User: The target is a PLD phosphodiesterase domain-containing protein.

Target sequence: MKRIVLFLFMACPFSLFAQEKRDAPFKGAKRIIVNYNISGDSLYTFLAKSLLNEGYVIKAKDRELGTVTTEPKHIKFIDYRINVRVDGSEVVFTGSANSGMGLNMGGFTHDSQWMDVEYRSKADLRRNAFDDIVRFVESTQPVKIEYSK

Starting minibinder sequence: SDKGFEVSVREEPDGTLIVRLNVPFLSRDDPNYPFLVDMVAKAHAKGFSAAQIKRMIEKMLSYIKEAAQ

This is the structural model for those sequences.
Amino acid sequence: MKRIVLFLFMACPFSLFAQEKRDAPFKGAKRIIVNYNISGDSLYTFLAKSLLNEGYVIKAKDRELGTVTTEPKHIKFIDYRINVRVDGSEVVFTGSANSGMGLNMGGFTHDSQWMDVEYRSKADLRRNAFDDIVRFVESTQPVKIEYSK
Amino acid sequence: SDKGFEVSVREEPDGTLIVRLNVPFLSRDDPNYPFLVDMVAKAHAKGFSAAQIKRMIEKMLSYIKEAAQ
């Protein structure tokens, strides 16, 4: 008799395809992963000042967690926010987008209409926001820029 | 001349907004539609007319069409 059966199970395979980083933007990328030659509080302060210098308004910041979030900025037919997380010398930039119409319509503007900013074709309105965030990142003299989902 | 899409917006007597789109260059599940719907809903809630909403939709679709080329 044999006892082969039991091992069979297949639950593992899909966990192997976690985040792949690439040197160029690709369809569906939403994380912009940046390395700098400074780190910690110096990097955090530099990035917060860089956001202000580029005309972004800071909505929230938490130095202990290394995070900064901007107020929405309008581009074309959408608004977007930049979310920044500093961890040592590595920074992850992401964005959230909304239609930008009627921001003070009471509770209506709190809705599930925020979507992740992604690299897509030029015909996807979110691409404009993604390109703006990359443009900001490039202005901060990064050592390395990588992209992931 | 030819915009390459069709937009019809009408408001019913009960305040319901009827929007019909024929946009051949976008798939049915195109990720731009949530932004279009959100824009229309907000404009309608702010009291924009059917004609104004139609024009807003046309501007967005024209931009997307140009970007798709």

Reply: All structures and changes in binding described here are computed predictions, with no measurement to confirm them.

User: With the starting binder as the baseline, what does N32W+Y63M do? In its first helix, N32 hydrogen-bonds to the backbone of target A123 and L125. In its second, Y63 lies against target K76, F77 and L125 and hydrogen-bonds to N128.

Reply: This mutant is predicted to weaken binding, and it has no reliable bound structure. Losing the asparagine amide and tyrosine ring may cost hydrogen bonds and packing, though the two effects cannot be separated.

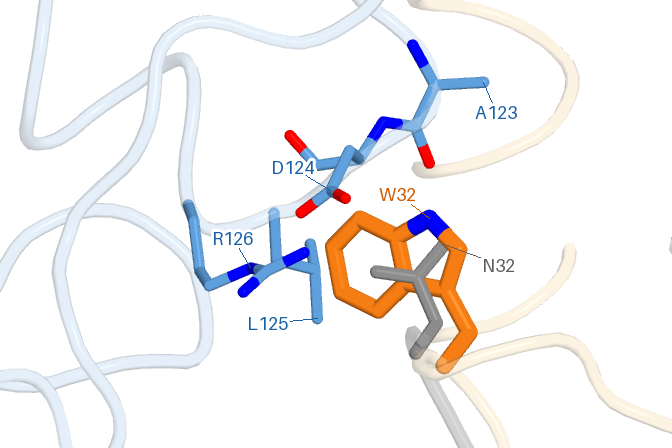
N32W overlaid on the baseline pose near target A123, D124, L125 and R126, with the old side chain gray, the new one orange and target residues blue. Dashes in these pictures mark polar contacts in a single prediction; some don't hold up in repeat predictions, and the text doesn't count them.

User: What about N32D+K59E? This changes the same asparagine, plus second-helix K59, which rests on target F77.

Reply: Computed binding goes down, with no dependable placement. Aspartate keeps asparagine's shape but cannot donate a hydrogen bond, which may matter against the target backbone. Either replacement could be responsible, however.

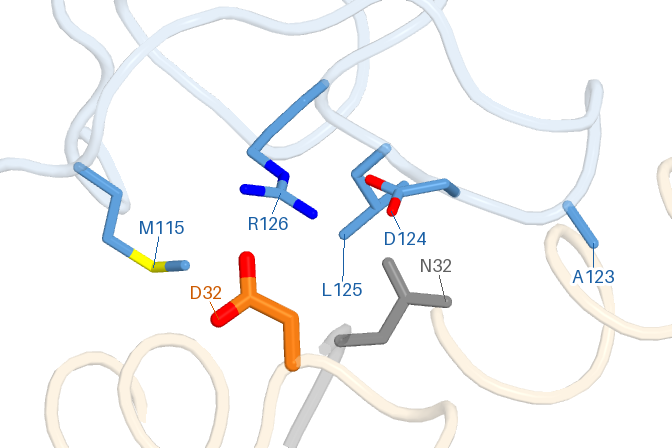
N32D overlaid on the baseline pose near target M115 and A123 through R126.

User: And Y63H alone, at the tyrosine touching target K76, F77, L125 and N128?

Reply: It comes out behind in the prediction, and its pose is uncertain. Histidine's smaller ring probably cannot cover F77 and L125 while also reaching N128.

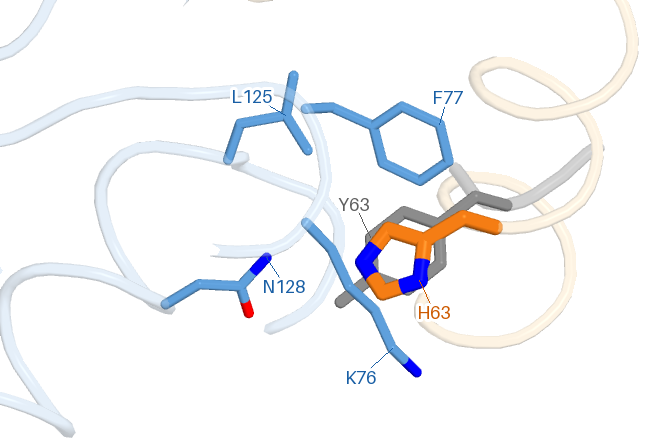
Y63H with target K76, F77, L125 and N128.

User: How does K46R+M60I fare? First-helix K46 touches target M105, and second-helix M60 sits against target F77 and L125.

Reply: The pair is predicted to weaken binding, and no trustworthy pose emerges. Branched isoleucine may fit less well than flexible methionine, or arginine may suit M105 poorly. Neither is tested alone.

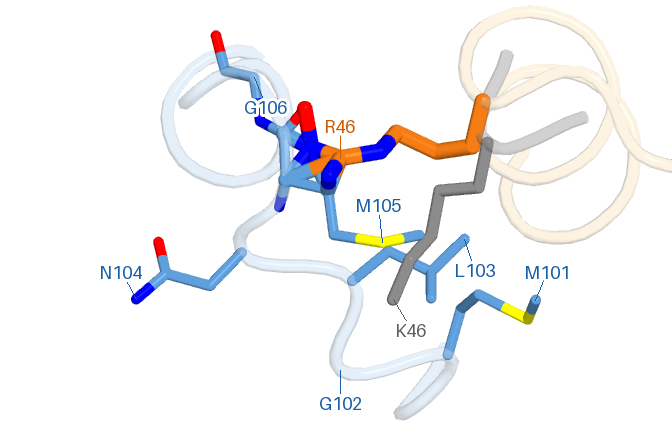
K46R beside target M101 through G106.

User: What happens with P31G+A67L? First-helix P31 touches target D124, while second-helix A67 only grazes target K122 and A123.

Reply: Computed binding is essentially unchanged, so the baseline stays. L67 rests on target A123, but G31 merely brushes M115, D124 and R126. Binder D38 gains a hydrogen bond to the target's S99 backbone, while binder K42 loses hydrogen bonds to N98 and S99, and binder F48 leaves M101. Gains and losses may cancel.

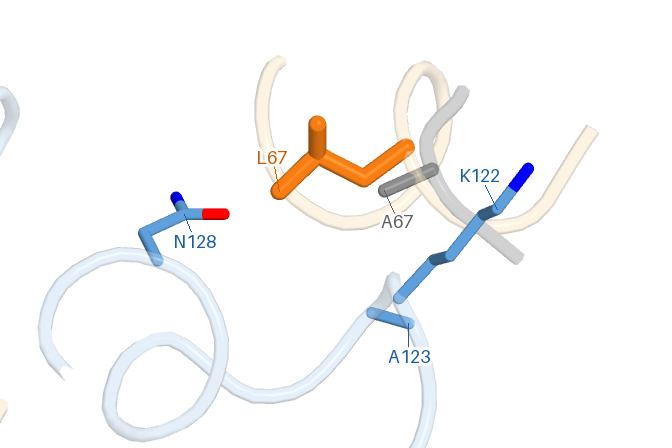
A67L with target K122, A123 and N128.

User: Consider F35V+K42L, both in the first helix. F35 nestles among target I78, A97, N98, M115 and R126. K42 hydrogen-bonds to target N98, S99 and the backbone of M101, a residue it also leans on.

Reply: Computed binding drops sharply, with no credible bound structure. Valine probably leaves much of the ring's space empty, and leucine cannot make lysine's side-chain hydrogen bonds. Their shares of the loss are unknown.

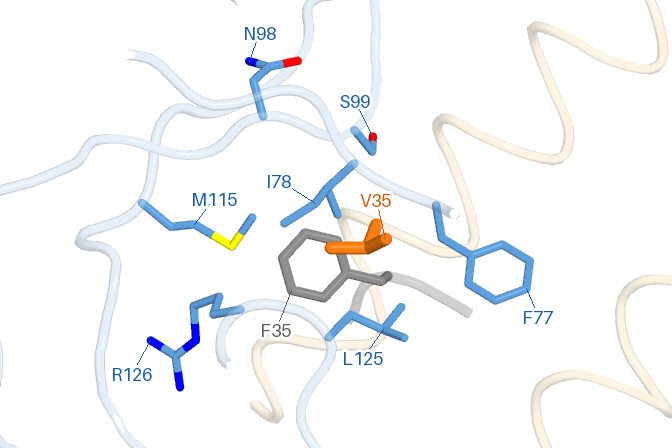
F35V with target F77, I78, N98, S99, M115, L125 and R126.

User: What if F35T replaces that nestled ring, with K42 untouched?

Reply: This mutant falls behind in the prediction and cannot be placed reliably. Changing F35 is therefore enough for a loss, probably because small, polar threonine cannot reproduce the ring's hydrophobic packing.

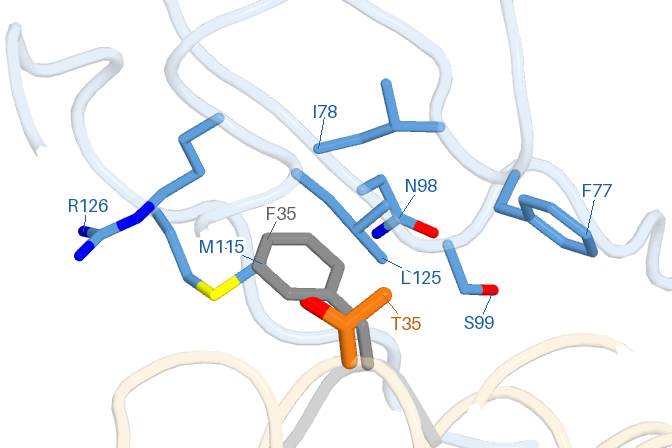
F35T with target F77, I78, N98, S99, M115, L125 and R126.

User: And N32L alone, where asparagine bonds to the backbone of target A123 and L125?

Reply: It is predicted to weaken binding greatly, leaving the pose unresolved. Leucine is similar in size but has no polar group. Together with the tryptophan and aspartate mutants, this suggests that the target backbone needs asparagine's amide.

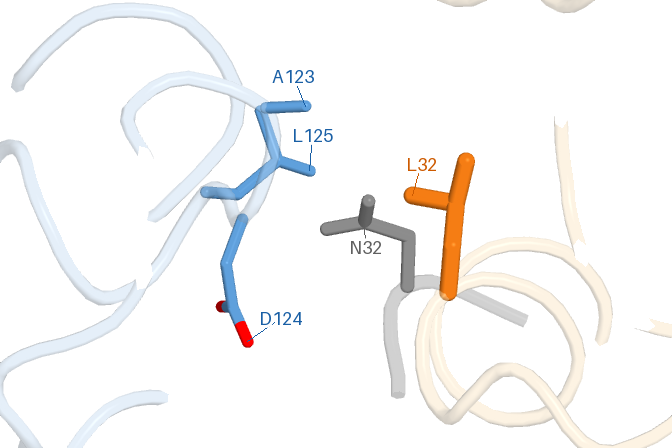
N32L overlaid on the baseline pose near target A123, D124 and L125.

User: What does P34K do? This first-helix proline lies against target M115.

Reply: Computed binding goes up, and P34K joins the baseline. K34 still touches M115, while binder P31 gains contact with target M115 and R126, and binder F35 with L125. Removing proline may let the helix settle more closely against the target.

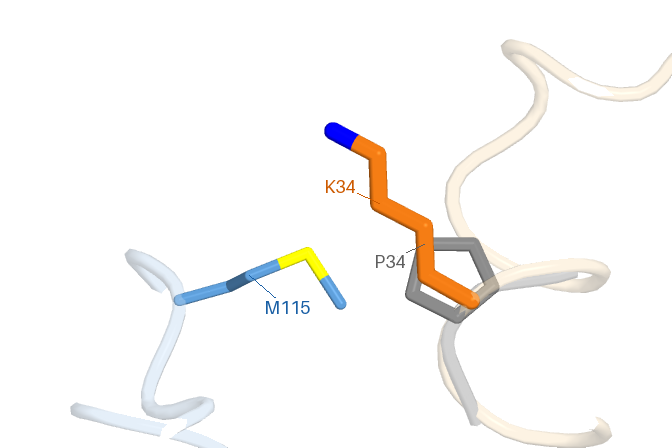
P34K beside target M115.

User: How about Y63I+A67D? Y63 contacts target K76, F77, L125 and N128, and in this baseline A67 rests on target A123.

Reply: The mutant comes out far behind in the prediction, without a dependable pose. Isoleucine, like methionine and histidine, lacks tyrosine's long, hydroxyl-tipped ring. Aspartate may also be unwelcome against nonpolar A123, but the causes cannot be separated.

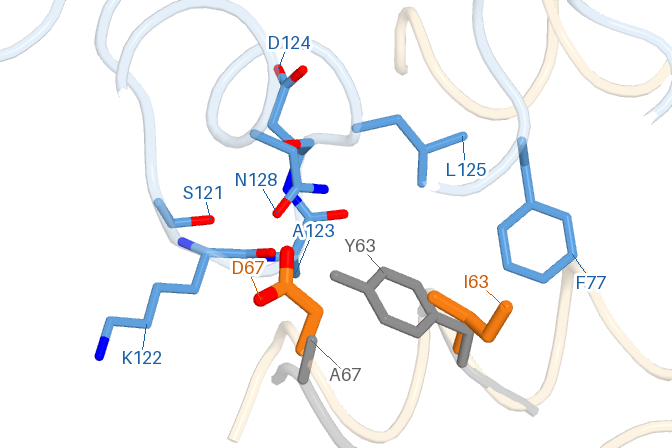
Y63I+A67D overlaid on the baseline pose near target F77, S121 through L125, and N128.

User: What about A68F, near the binder's C-terminus, where alanine only skims target A123?

Reply: Computed binding falls steeply, and the placement becomes uncertain. So faint an original contact does little to explain this, though a bulky ring might crowd the target's A123 loop.

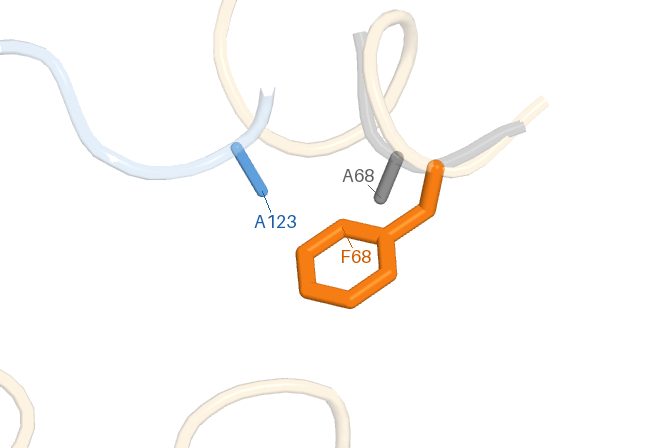
A68F beside target A123.

User: And D38G? This first-helix aspartate touches target S99 and hydrogen-bonds to it.

Reply: It is predicted to strengthen binding and is carried forward. G38 hardly reaches S99, and binder K42 loses its hydrogen bond to target N98, while binder A43 gains contact with target M101. These contacts do not clearly explain the gain. Possibly burying the charged aspartate costs more than its hydrogen bond returns.

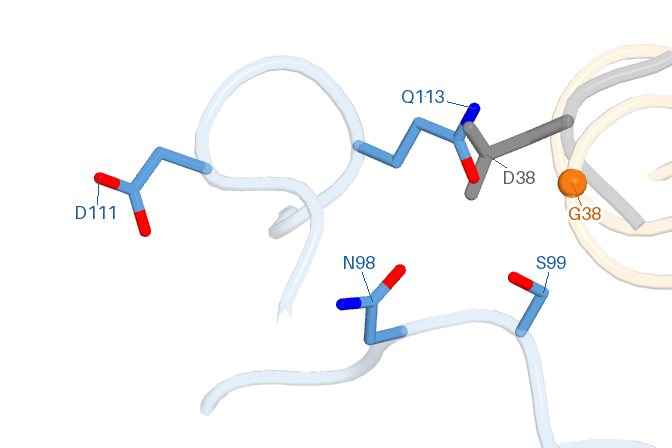
D38G with target N98, S99, D111 and Q113.

User: What does K46V+A50P do? K46 lies on target M105, while second-helix A50 has no lasting target contact.

Reply: The pair comes out ahead in the prediction, and both enter the baseline. V46 keeps the M105 contact, P50 stays clear of the target, and binder A43 and F48 lose contact with target M101. Valine may suit methionine better than charged lysine or arginine does, or proline may steady the start of the second helix. Neither can be credited alone.

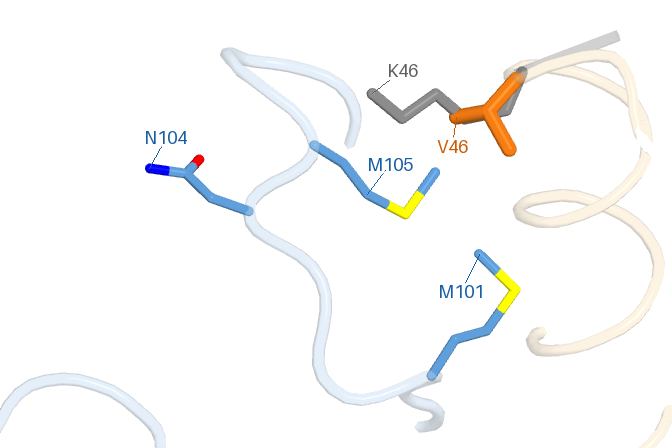
K46V with target M101, N104 and M105.

User: How does F35Q fare? The ring now contacts target I78, A97, N98, S99, M115, L125 and R126.

Reply: Computed binding goes down by a wide margin, with no reliable pose. Glutamine is longer than valine or threonine, yet it also loses, suggesting that this site needs a broad hydrophobic face as well as reach.

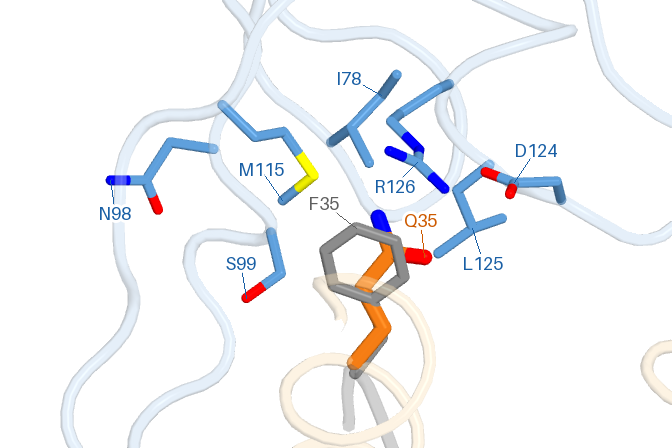
F35Q with target I78, N98, S99, M115 and D124 through R126.

User: What about A41K+K59E? First-helix A41 just brushes target F108, and K59 rests on target F77.

Reply: This mutant is predicted to strengthen binding and becomes the baseline. K41 makes no persistent target contact, E59 still lies on F77, and binder F35 loses contact with target S99. The contacts leave the gain unexplained. Glutamate might complement nearby target K76, but its effect is not isolated. Its tolerance here does point toward N32D as the cause of the earlier N32D+K59E loss.

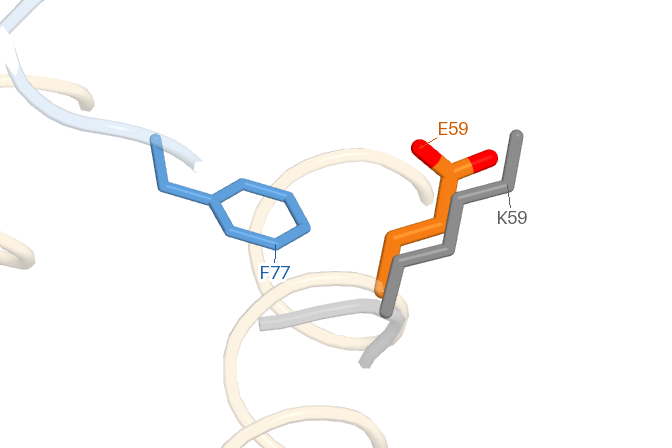
K59E beside target F77.

User: And P31K, where the proline now sits against target M115 and R126?

Reply: It comes out far behind in the prediction and is not kept. K31 touches the same residues, while binder V46 loses contact with target M105. Repulsion between lysine and R126 is a plausible cause, and would fit the earlier tolerance of uncharged glycine alongside A67L.

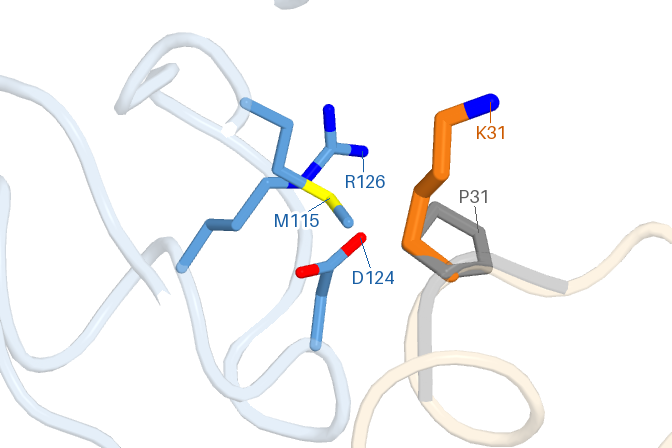
P31K with target M115, D124 and R126.

User: Which design is best overall, and what does this target want from a binder?

Reply: The best carries P34K+D38G+A41K+K46V+A50P+K59E. It comes out far ahead of the start in the prediction, with a confidently modelled interface.

Final sequence: SDKGFEVSVREEPDGTLIVRLNVPFLSRDDPNYKFLVGMVKKAHAVGFSPAQIKRMIEEMLSYIKEAAQ

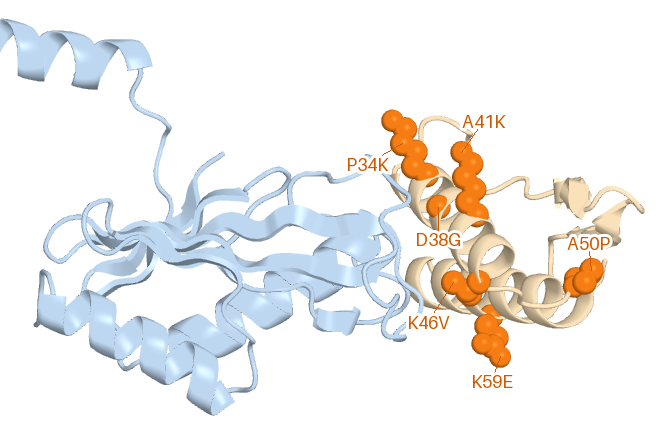
The final complex, with the target pale blue, the binder pale orange and side chains that differ from the start as orange spheres.

The predictions favor keeping three binder anchors, each sensitive to replacement on its own. N32 offers an amide to the backbone of target A123 and L125. F35 sets a hydrophobic ring among target I78, A97, N98, M115, L125 and R126. Y63 covers target K76, F77 and L125 while hydrogen-bonding to N128.

Around them, binder K42 hydrogen-bonds to target S99, and binder M60 and I64 add nonpolar contact with target L125. Binder A43, A45, V46, F48 and M56 form a hydrophobic surface for the target loop bearing M101, L103, M105 and F108. The importance of these supporting residues is not tested individually.

The predictions also favor lysine over proline at binder position 34 and glycine over aspartate at 38, while V46 with P50 and K41 with E59 are supported only as pairs. They argue against lysine at 31, a bulky ring at 68, losing the amide at 32, and smaller or nonaromatic side chains at 35 and 63.